Client: The site on my target, ribosomal-protein-alanine N-acetyltransferase from Emcibacter, mixes glutamates and arginines with exposed hydrophobic side chains. How does a 77-residue minibinder satisfy both kinds of chemistry?

The target is: MTGKDLSFHVCGVETASLLAELHGLGFEHTPERAWSIEEFNTLLAMPGVFGLVAMLGDDPAGFLLVRQVVDEAEILTITVRPDYRRQGLAGRLLGQLKAMLRDGGKTEKLFLEVREDNKAARALYTRQGFEKIGLRENYYSGQNGGALDAILMACTLS

The starting binder is: RILRDPYGLMYYDEDKEELHLADGSVFKMPPAIADLIMQFMYRKSVQNPDLSREEQIERARKYVEEIADRFGFERVR

Structure prediction before any mutation:
């Protein structure tokens, strides 16, 4: 940590502009497309969707977006600003989310998907207790001709 | 670019921003929403392997229609 206090804040549709800005910064120079403000507005309006923002002092450093339905939750996106990477913030976001879902007492499993070539994220998720449960073969087919699987992972919370 | 569901329930045409369902229906929608739908329906197919293909197609269609109605996404076909 940079010496600033880390705090977490639940957020909704009122933060769509902030989340779009953070998403744009996080996916700059990556093959993935950053989501628009309009897309965040739609997602945050869906039943069960909320955001969790990691703040370092007054500086938003990263976030995740999650959808909770009945006894399941699914991470829709997670990113950390480039300036704050490699300080364990993604792991802290996941840890905070899991604690919140456990305290809610209803969620039994947490799901996510990850590109097969994102080895750092996959290693993080494995350390966080996620296991592979499936894949969407050749889901990411790009202009460069490469085909990449999307790996579906799950973590049991109960 | 075309993003395909492994169960063959739908595909997304990024250039046209169209989600094409196995029953032939087509919806205009943003990529992030289509990705969420495809991700969700794939997970439900993994969790329910005994459903027939016809049942999987019907569940996918109902889910896409609900989202499209809620957010005003146009049904193209």
């Amino acid at each position: 940590m940079t010496g600033k206090d880390l705090s977490f804040h639940v957020c909704g549709v009122e933060t769509a502009s902030l989340l779009a800005e953070l998403h744009g910064l996080g996916f700059e120079h990556t093959p993935e497309r950053a989501w628009s403000i309009e897309e965040f507005n739609t997602l945050l309006a869906m039943p069960g969707v909320f955001g969790l923002v990691a703040m370092l002092g007054d500086d938003p450093a990263g976030f995740l977006l999650v959808r909770q339905v009945v006894d399941e939750a699914e991470i829709l996106t997670i990113t950390v600003r480039p300036d704050y990477r490699r300080q364990g913030l993604a792991g802290r976001l996941l840890g905070q989310l899991k604690a919140m879902l456990r305290d809610g007492g209803k969620t039994e499993k947490l799901f996510l998907e990850v590109r097969e070539d994102n080895k750092a994220a996959r290693a993080l998720y494995t350390r966080q207790g996620f296991e592979k449960i499936g894949l969407r073969e050749n889901y990411y087919s790009g202009q460069n001709g490469g085909a990449l699987d999307a790996i579906l992972m799950a973590c049991t919370l109960s | 670019r075309i993003l395909r569901d492994p169960y063959g329930l739908m595909y997304y045409d990024e250039d046209k921003e169209e989600l094409h369902l196995a029953d032939g229906s087509v919806f205009k929608m943003p990529p992030a929403i289509a990705d969420l739908i495809m991700q969700f329906m794939y997970r439900k197919s993994v969790q329910n392997p005994d459903l027939s293909r016809e049942e999987q197609i019907e569940r996918a269609r109902k889910y896409v229609e609900e989202i499209a109605d809620r957010f005003g996404f146009e049904r193209v076909r």

Consultant: Mainly through its first helix, which runs from target W35 and M46 past the acidic E72, E74 and E113 to R136 and L152. Every structure and binding effect here is computed, not measured. Each candidate is compared with the incumbent, the best design so far.

Client: Does Q39D with Y42V, both in the first helix, cost us any binding?

Consultant: Yes, the predicted loss is large. Binder Q39 hydrogen-bonds to target E74; aspartate gains a salt bridge to R136 but sits near the like charges of E74 and E113. Valine keeps only R136 of the tyrosine's partners, losing L135 and L152. Either repulsion or lost packing could be responsible.

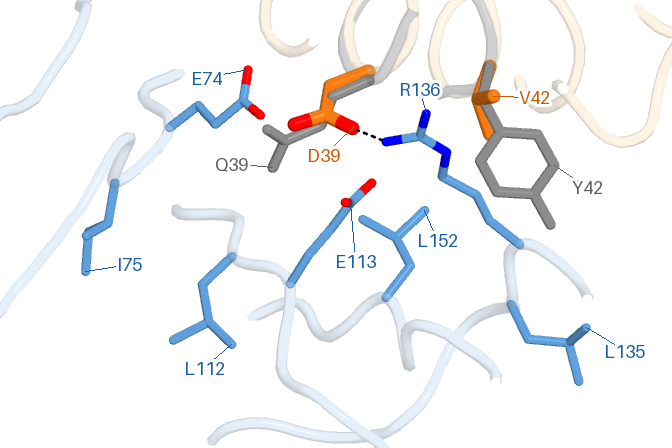
Q39D and Y42V near target E74, E113, L135 and R136, with old side chains gray, new ones orange and target residues blue. In every panel, a dashed line is a polar contact in that particular model; only those that persist from model to model count as bonds in the text.

Client: What do R43K and Q47K, further along that helix, do to the strength of the complex?

Consultant: They greatly weaken it in the prediction. Both lysines form salt bridges with target E72, and K43 also with E74, but the arginine's packing on target F111 and L152 disappears, as does binder K44's bridge to E72. Matching charges is apparently not enough.

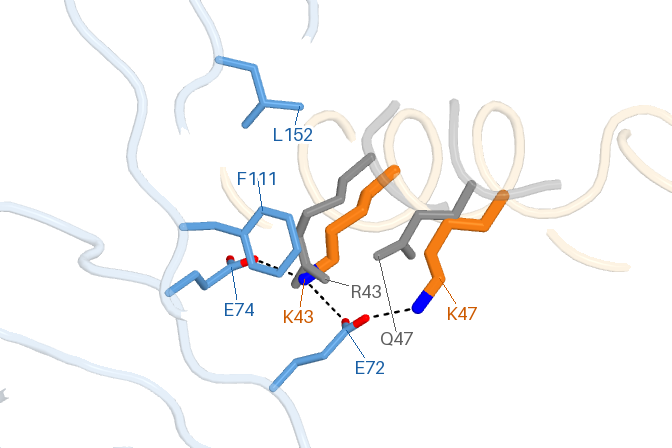
R43K and Q47K beside target E72, E74, F111 and L152.

Client: Imagine the incumbent with P6R in a loop, K44R in the first helix and R70H in the second. How would affinity compare?

Consultant: Predicted affinity is far lower. The original residues touch target R136, E72 and P47 respectively. The candidate has no reliable bound arrangement, so contacts cannot identify the culprit.

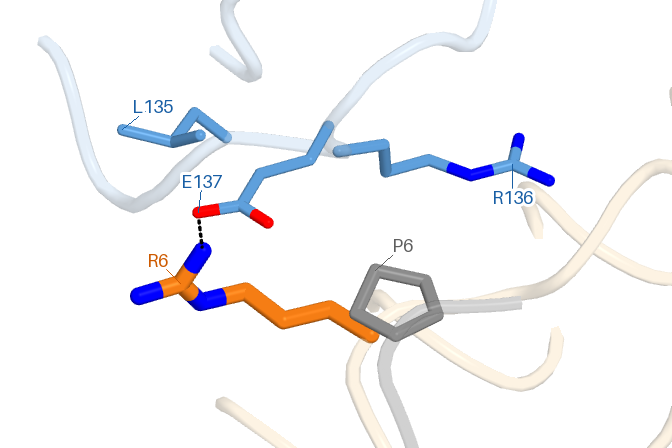
P6R near target L135, R136 and E137.

Client: Is Q39R better, worse or the same for binding?

Consultant: Better, by prediction, and it becomes the incumbent. Glutamine's hydrogen bond to target E74 becomes a salt bridge, and the arginine reaches the backbone of L76. A long, positive side chain seems to suit this acidic pocket despite nearby target R136.

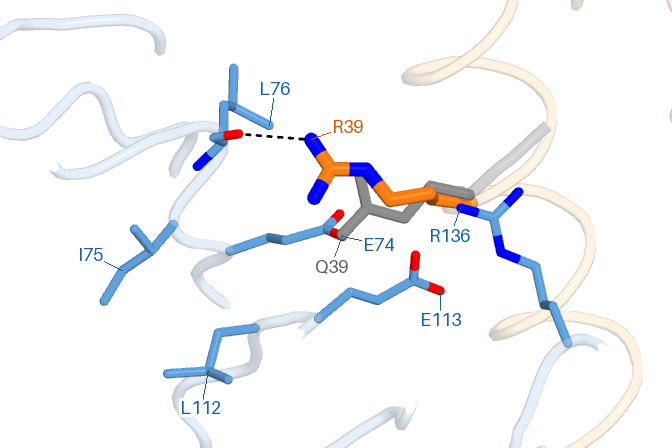
Q39R among target E74, L76, E113 and R136.

Client: Do we lose binding with L3V in the first strand, R43Q, and F71I in the second helix?

Consultant: Yes, a great deal, as modelled. Binder V3 still rests on target Y139. Q43 replaces its salt bridges with a hydrogen bond to E72 while still touching F111, and I71 loses the phenylalanine's contact with target T42. The blame cannot be divided.

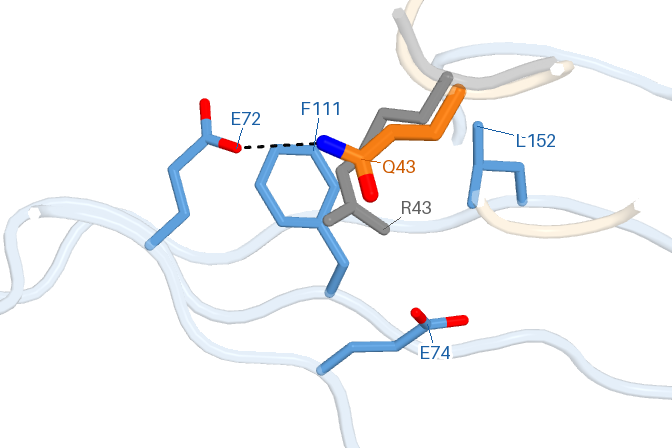
R43Q beside target E72, E74, F111 and L152.

Client: How do R39Y and Q47I affect the strength of the complex?

Consultant: It is predicted to be much weaker, with no dependable pose. The mutations remove the groups that bond to target E74 and E72, plausibly leaving those carboxylates short of partners.

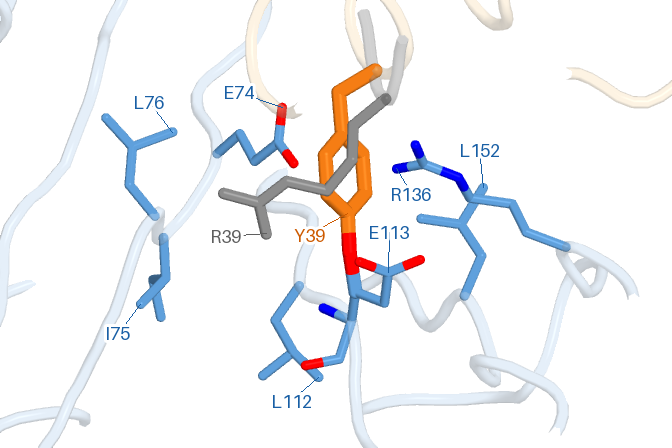
R39Y near target E74, L76, E113 and R136.

Client: Suppose the only difference is Y42P. Where does affinity land?

Consultant: Far below the incumbent's, in the model. Tyrosine lies against target L135, R136 and L152, whereas proline makes no lasting contact. Proline also lacks the amide hydrogen a helix needs, and distortion might explain why binder D35 and Q47 lose their bonds to target R136 and E72.

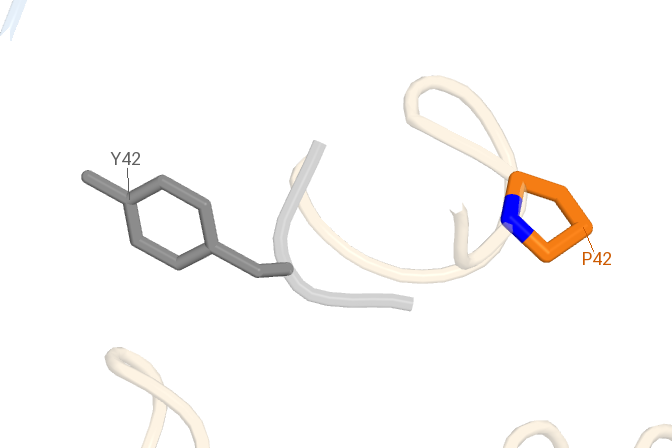
Y42P, with the old binder laid onto the new pose and no target residue close enough to draw.

Client: Is a candidate with L3K, L36F and V64T better, worse or the same?

Consultant: It is predicted to be better, and all three are carried forward. In the first helix, F36 keeps leucine's contacts with target L43, M46 and L76 and adds R67. Binder K3 still lies on target Y139, and position 64, in the second helix, has no steady contact before or after. Fuller packing by the ring is a plausible cause, but it is not isolated.

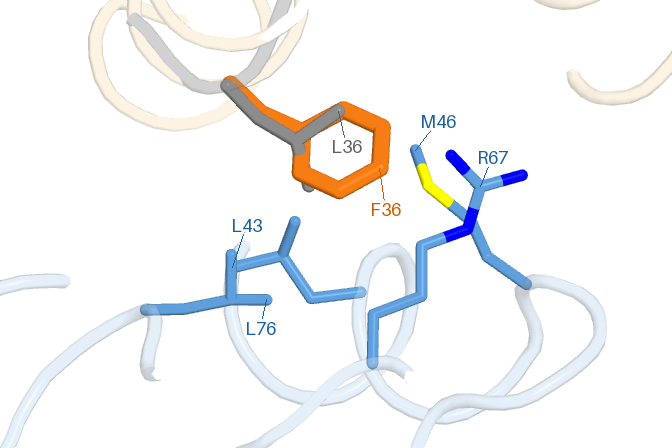
L36F among target L43, M46, R67 and L76.

Client: Is there a binding cost to M41I with Y42F?

Consultant: No, the pair gains predicted binding and joins the incumbent. Phenylalanine gives up the hydroxyl's bond to the backbone of target L135, keeps the ring packing and adds G134. That suggests the ring matters more than the hydroxyl. Its neighbour at binder position 41 stays off the target, though it could contribute indirectly.

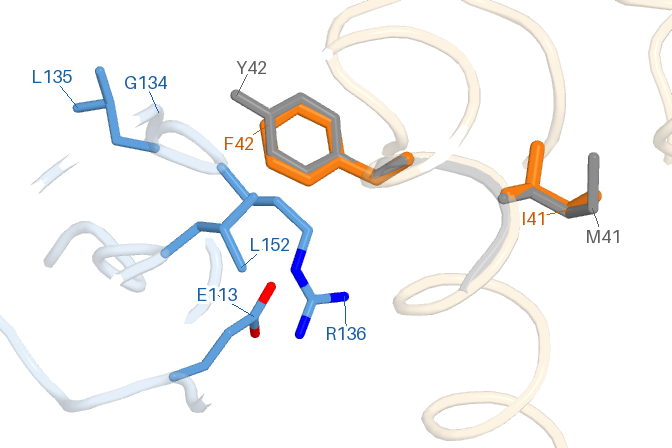
Y42F and M41I, with target G134, L135, R136 and L152.

Client: What happens to the complex with A32K, near the start of the first helix, and F36M?

Consultant: The prediction weakens sharply. Binder K32 keeps alanine's contacts with target W35 and E39, but M36 retains only target M46, losing L43, R67 and L76. Binder P31 also leaves target R33. Thinner packing may be the reason, though either mutation could cause it.

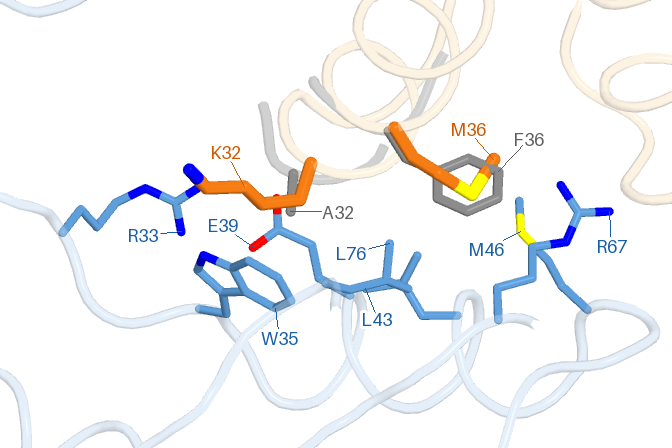
F36M and A32K near target W35, E39, L43, M46 and L76.

Client: Picture the incumbent with F36D and R43L. How does affinity compare?

Consultant: Predicted affinity is roughly unchanged, so the incumbent stays. Binder D36 loses much of the ring's packing but forms a salt bridge with target R67, which may compensate. Binder L43 gives up the bridges to E72 and E74 while still covering target F111 and L152.

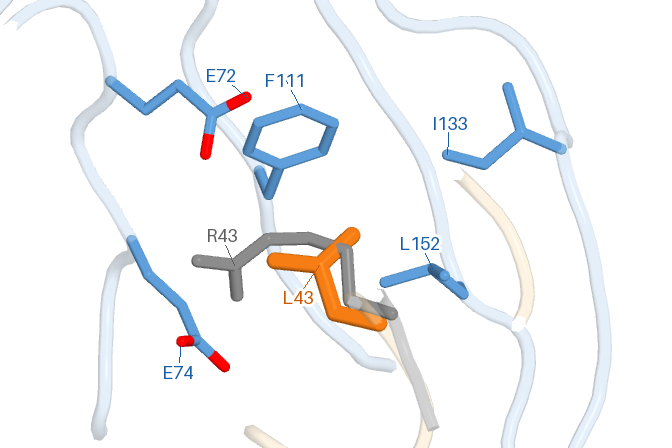
R43L beside target E72, E74, F111 and L152.

Client: Are A32V, R39M and R43N together better, worse or the same?

Consultant: Much worse, computationally. Binder V32 loses the backbone hydrogen bond to target E39. Methionine merely touches target E74, without arginine's salt bridges or backbone bonds, and asparagine bonds to E74 but leaves F111 and L152. Stripping both positive charges from the acidic patch probably contributes.

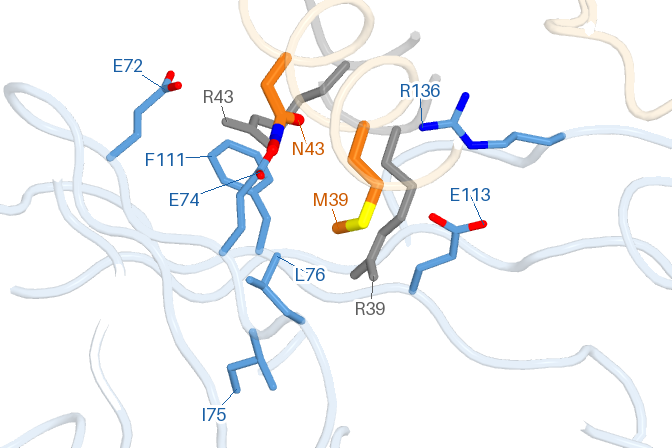
R39M and R43N near target E72, E74, F111 and E113.

Client: Do D35Y, F36L and Q47I, all in the first helix, cost us anything?

Consultant: Yes, binding is predicted to fall. Binder D35 pairs with target R136 and hydrogen-bonds to Y139, while tyrosine only grazes Y139. L36 loses target R67, and I47 trades its bond to E72 for contact with F111. The new packing seemingly cannot cover the combined losses.

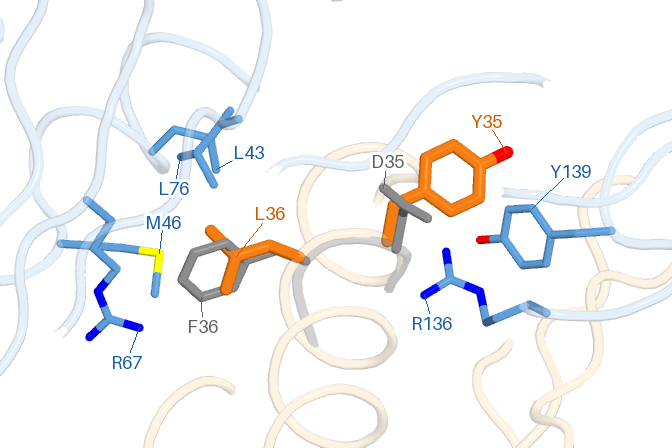
F36L and D35Y with target M46, R67, R136 and Y139.

Client: What does R1K, at the binder's N-terminus, do to the complex?

Consultant: Nothing notable in the prediction, and it is not adopted. Lysine keeps the hydrogen bond to target S141 and drops the one to the backbone of N138, which therefore looks dispensable.

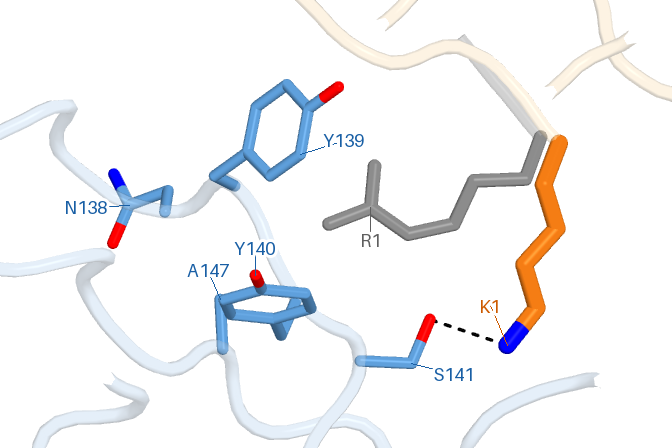
R1K near target N138, Y139 and S141.

Client: Imagine R43L on its own. How would affinity compare?

Consultant: It is expected to be comparable, and the incumbent stands. Leucine stays on target F111 without the salt bridges, and binder F36 and F40 pick up target V49 and R67. Charge looks optional here, perhaps because hydrophobic contact can replace it. This also implies that F36D is about neutral alongside it.

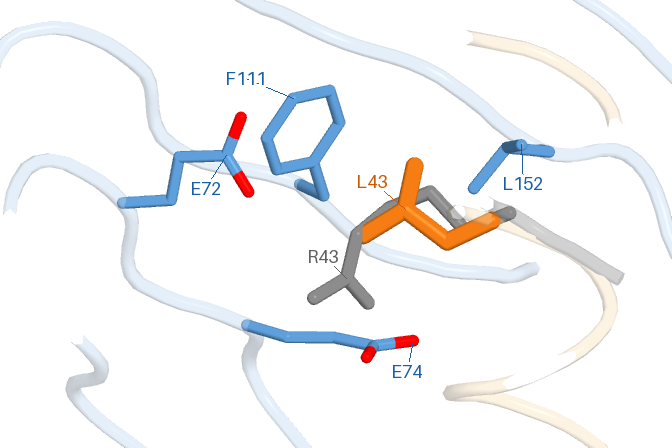
R43L next to target E72, E74, F111 and L152.

Client: Is F42L better, worse or the same?

Consultant: Worse, as predicted. Leucine holds target R136 but loses G134, L135 and L152. Like valine, it is hydrophobic yet seems unable to span the surface that a flat ring covers.

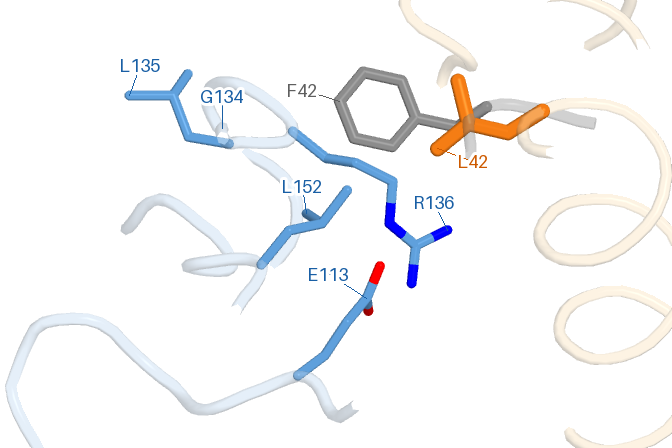
F42L against target G134, L135, R136 and L152.

Client: Do we give up binding with R4V in the first strand, P6Y and Q47Y?

Consultant: Yes, modelled binding drops. Binder position 4 only brushes the target either way. Y6 reaches beyond proline's contact with target R136 to E113, L135 and L152, but binder F42 loses those two leucines and R39 loses its bridge to E113. Y47 no longer bonds to target E72. The new ring may simply compete for occupied surface.

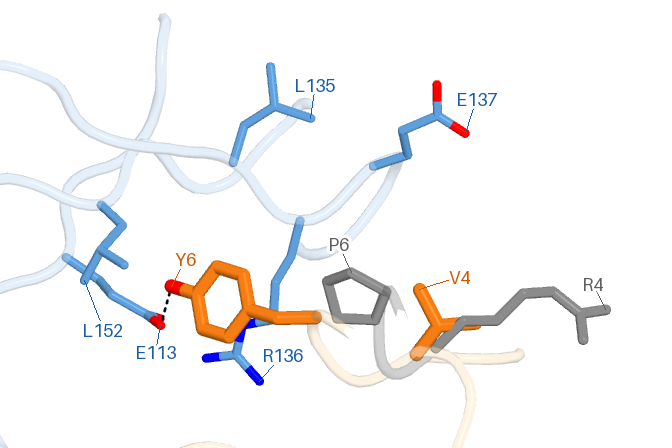
P6Y and R4V near target E113, L135, R136 and L152, with the old binder laid onto the new pose.

Client: What does A32D do to the strength of the complex?

Consultant: It weakens it severely in the prediction, leaving no trustworthy pose. Alanine sits against target W35 and E39, so a carboxylate there would probably be both crowded and repelled.

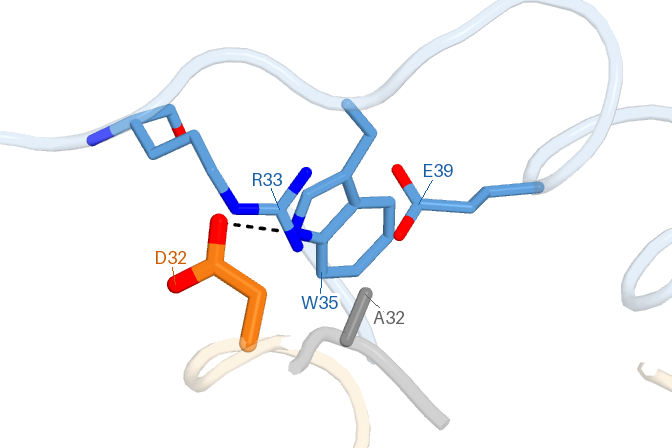
A32D near target R33, W35 and E39.

Client: Which design comes out best overall?

Consultant: The one carrying L3K, L36F, Q39R, M41I, Y42F and V64T. It is predicted to bind far better than the start, with a confidently modelled interface.

Its sequence is: RIKRDPYGLMYYDEDKEELHLADGSVFKMPPAIADFIMRFIFRKSVQNPDLSREEQIERARKYTEEIADRFGFERVR

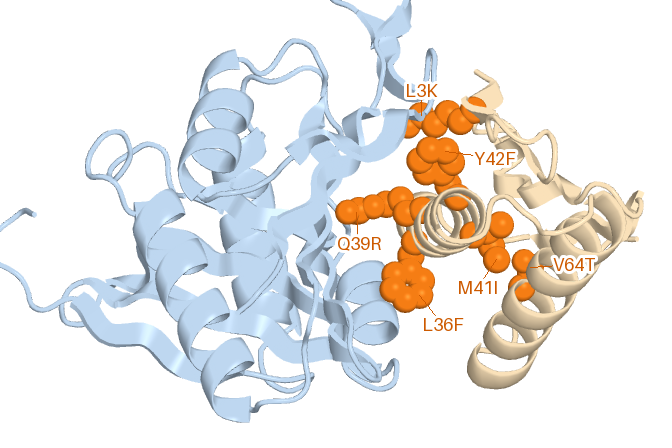
The final complex, with the target pale blue, the binder pale orange and the changed side chains as orange spheres.

Client: So what does this target want from a binder?

Consultant: The predictions favor a first helix with arginine at binder position 39, reaching target E74, E113 and the L76 backbone, and an aromatic ring at 42, over L135, R136 and L152. Position 36 does well with phenylalanine on the hydrophobic patch, though aspartate paired with target R67 is tolerated alongside R43L. Position 43 accepts arginine or leucine against F111. They also favor keeping binder A32 small, D35 paired with target R136 and Q47 bonded to E72, although the last two are changed only in combinations.

They disfavor a negative charge at 32 and proline or leucine at 42. On evidence from combined mutations, they also argue against acidic or hydrophobic replacements at 39, and lysine, glutamine or asparagine at 43.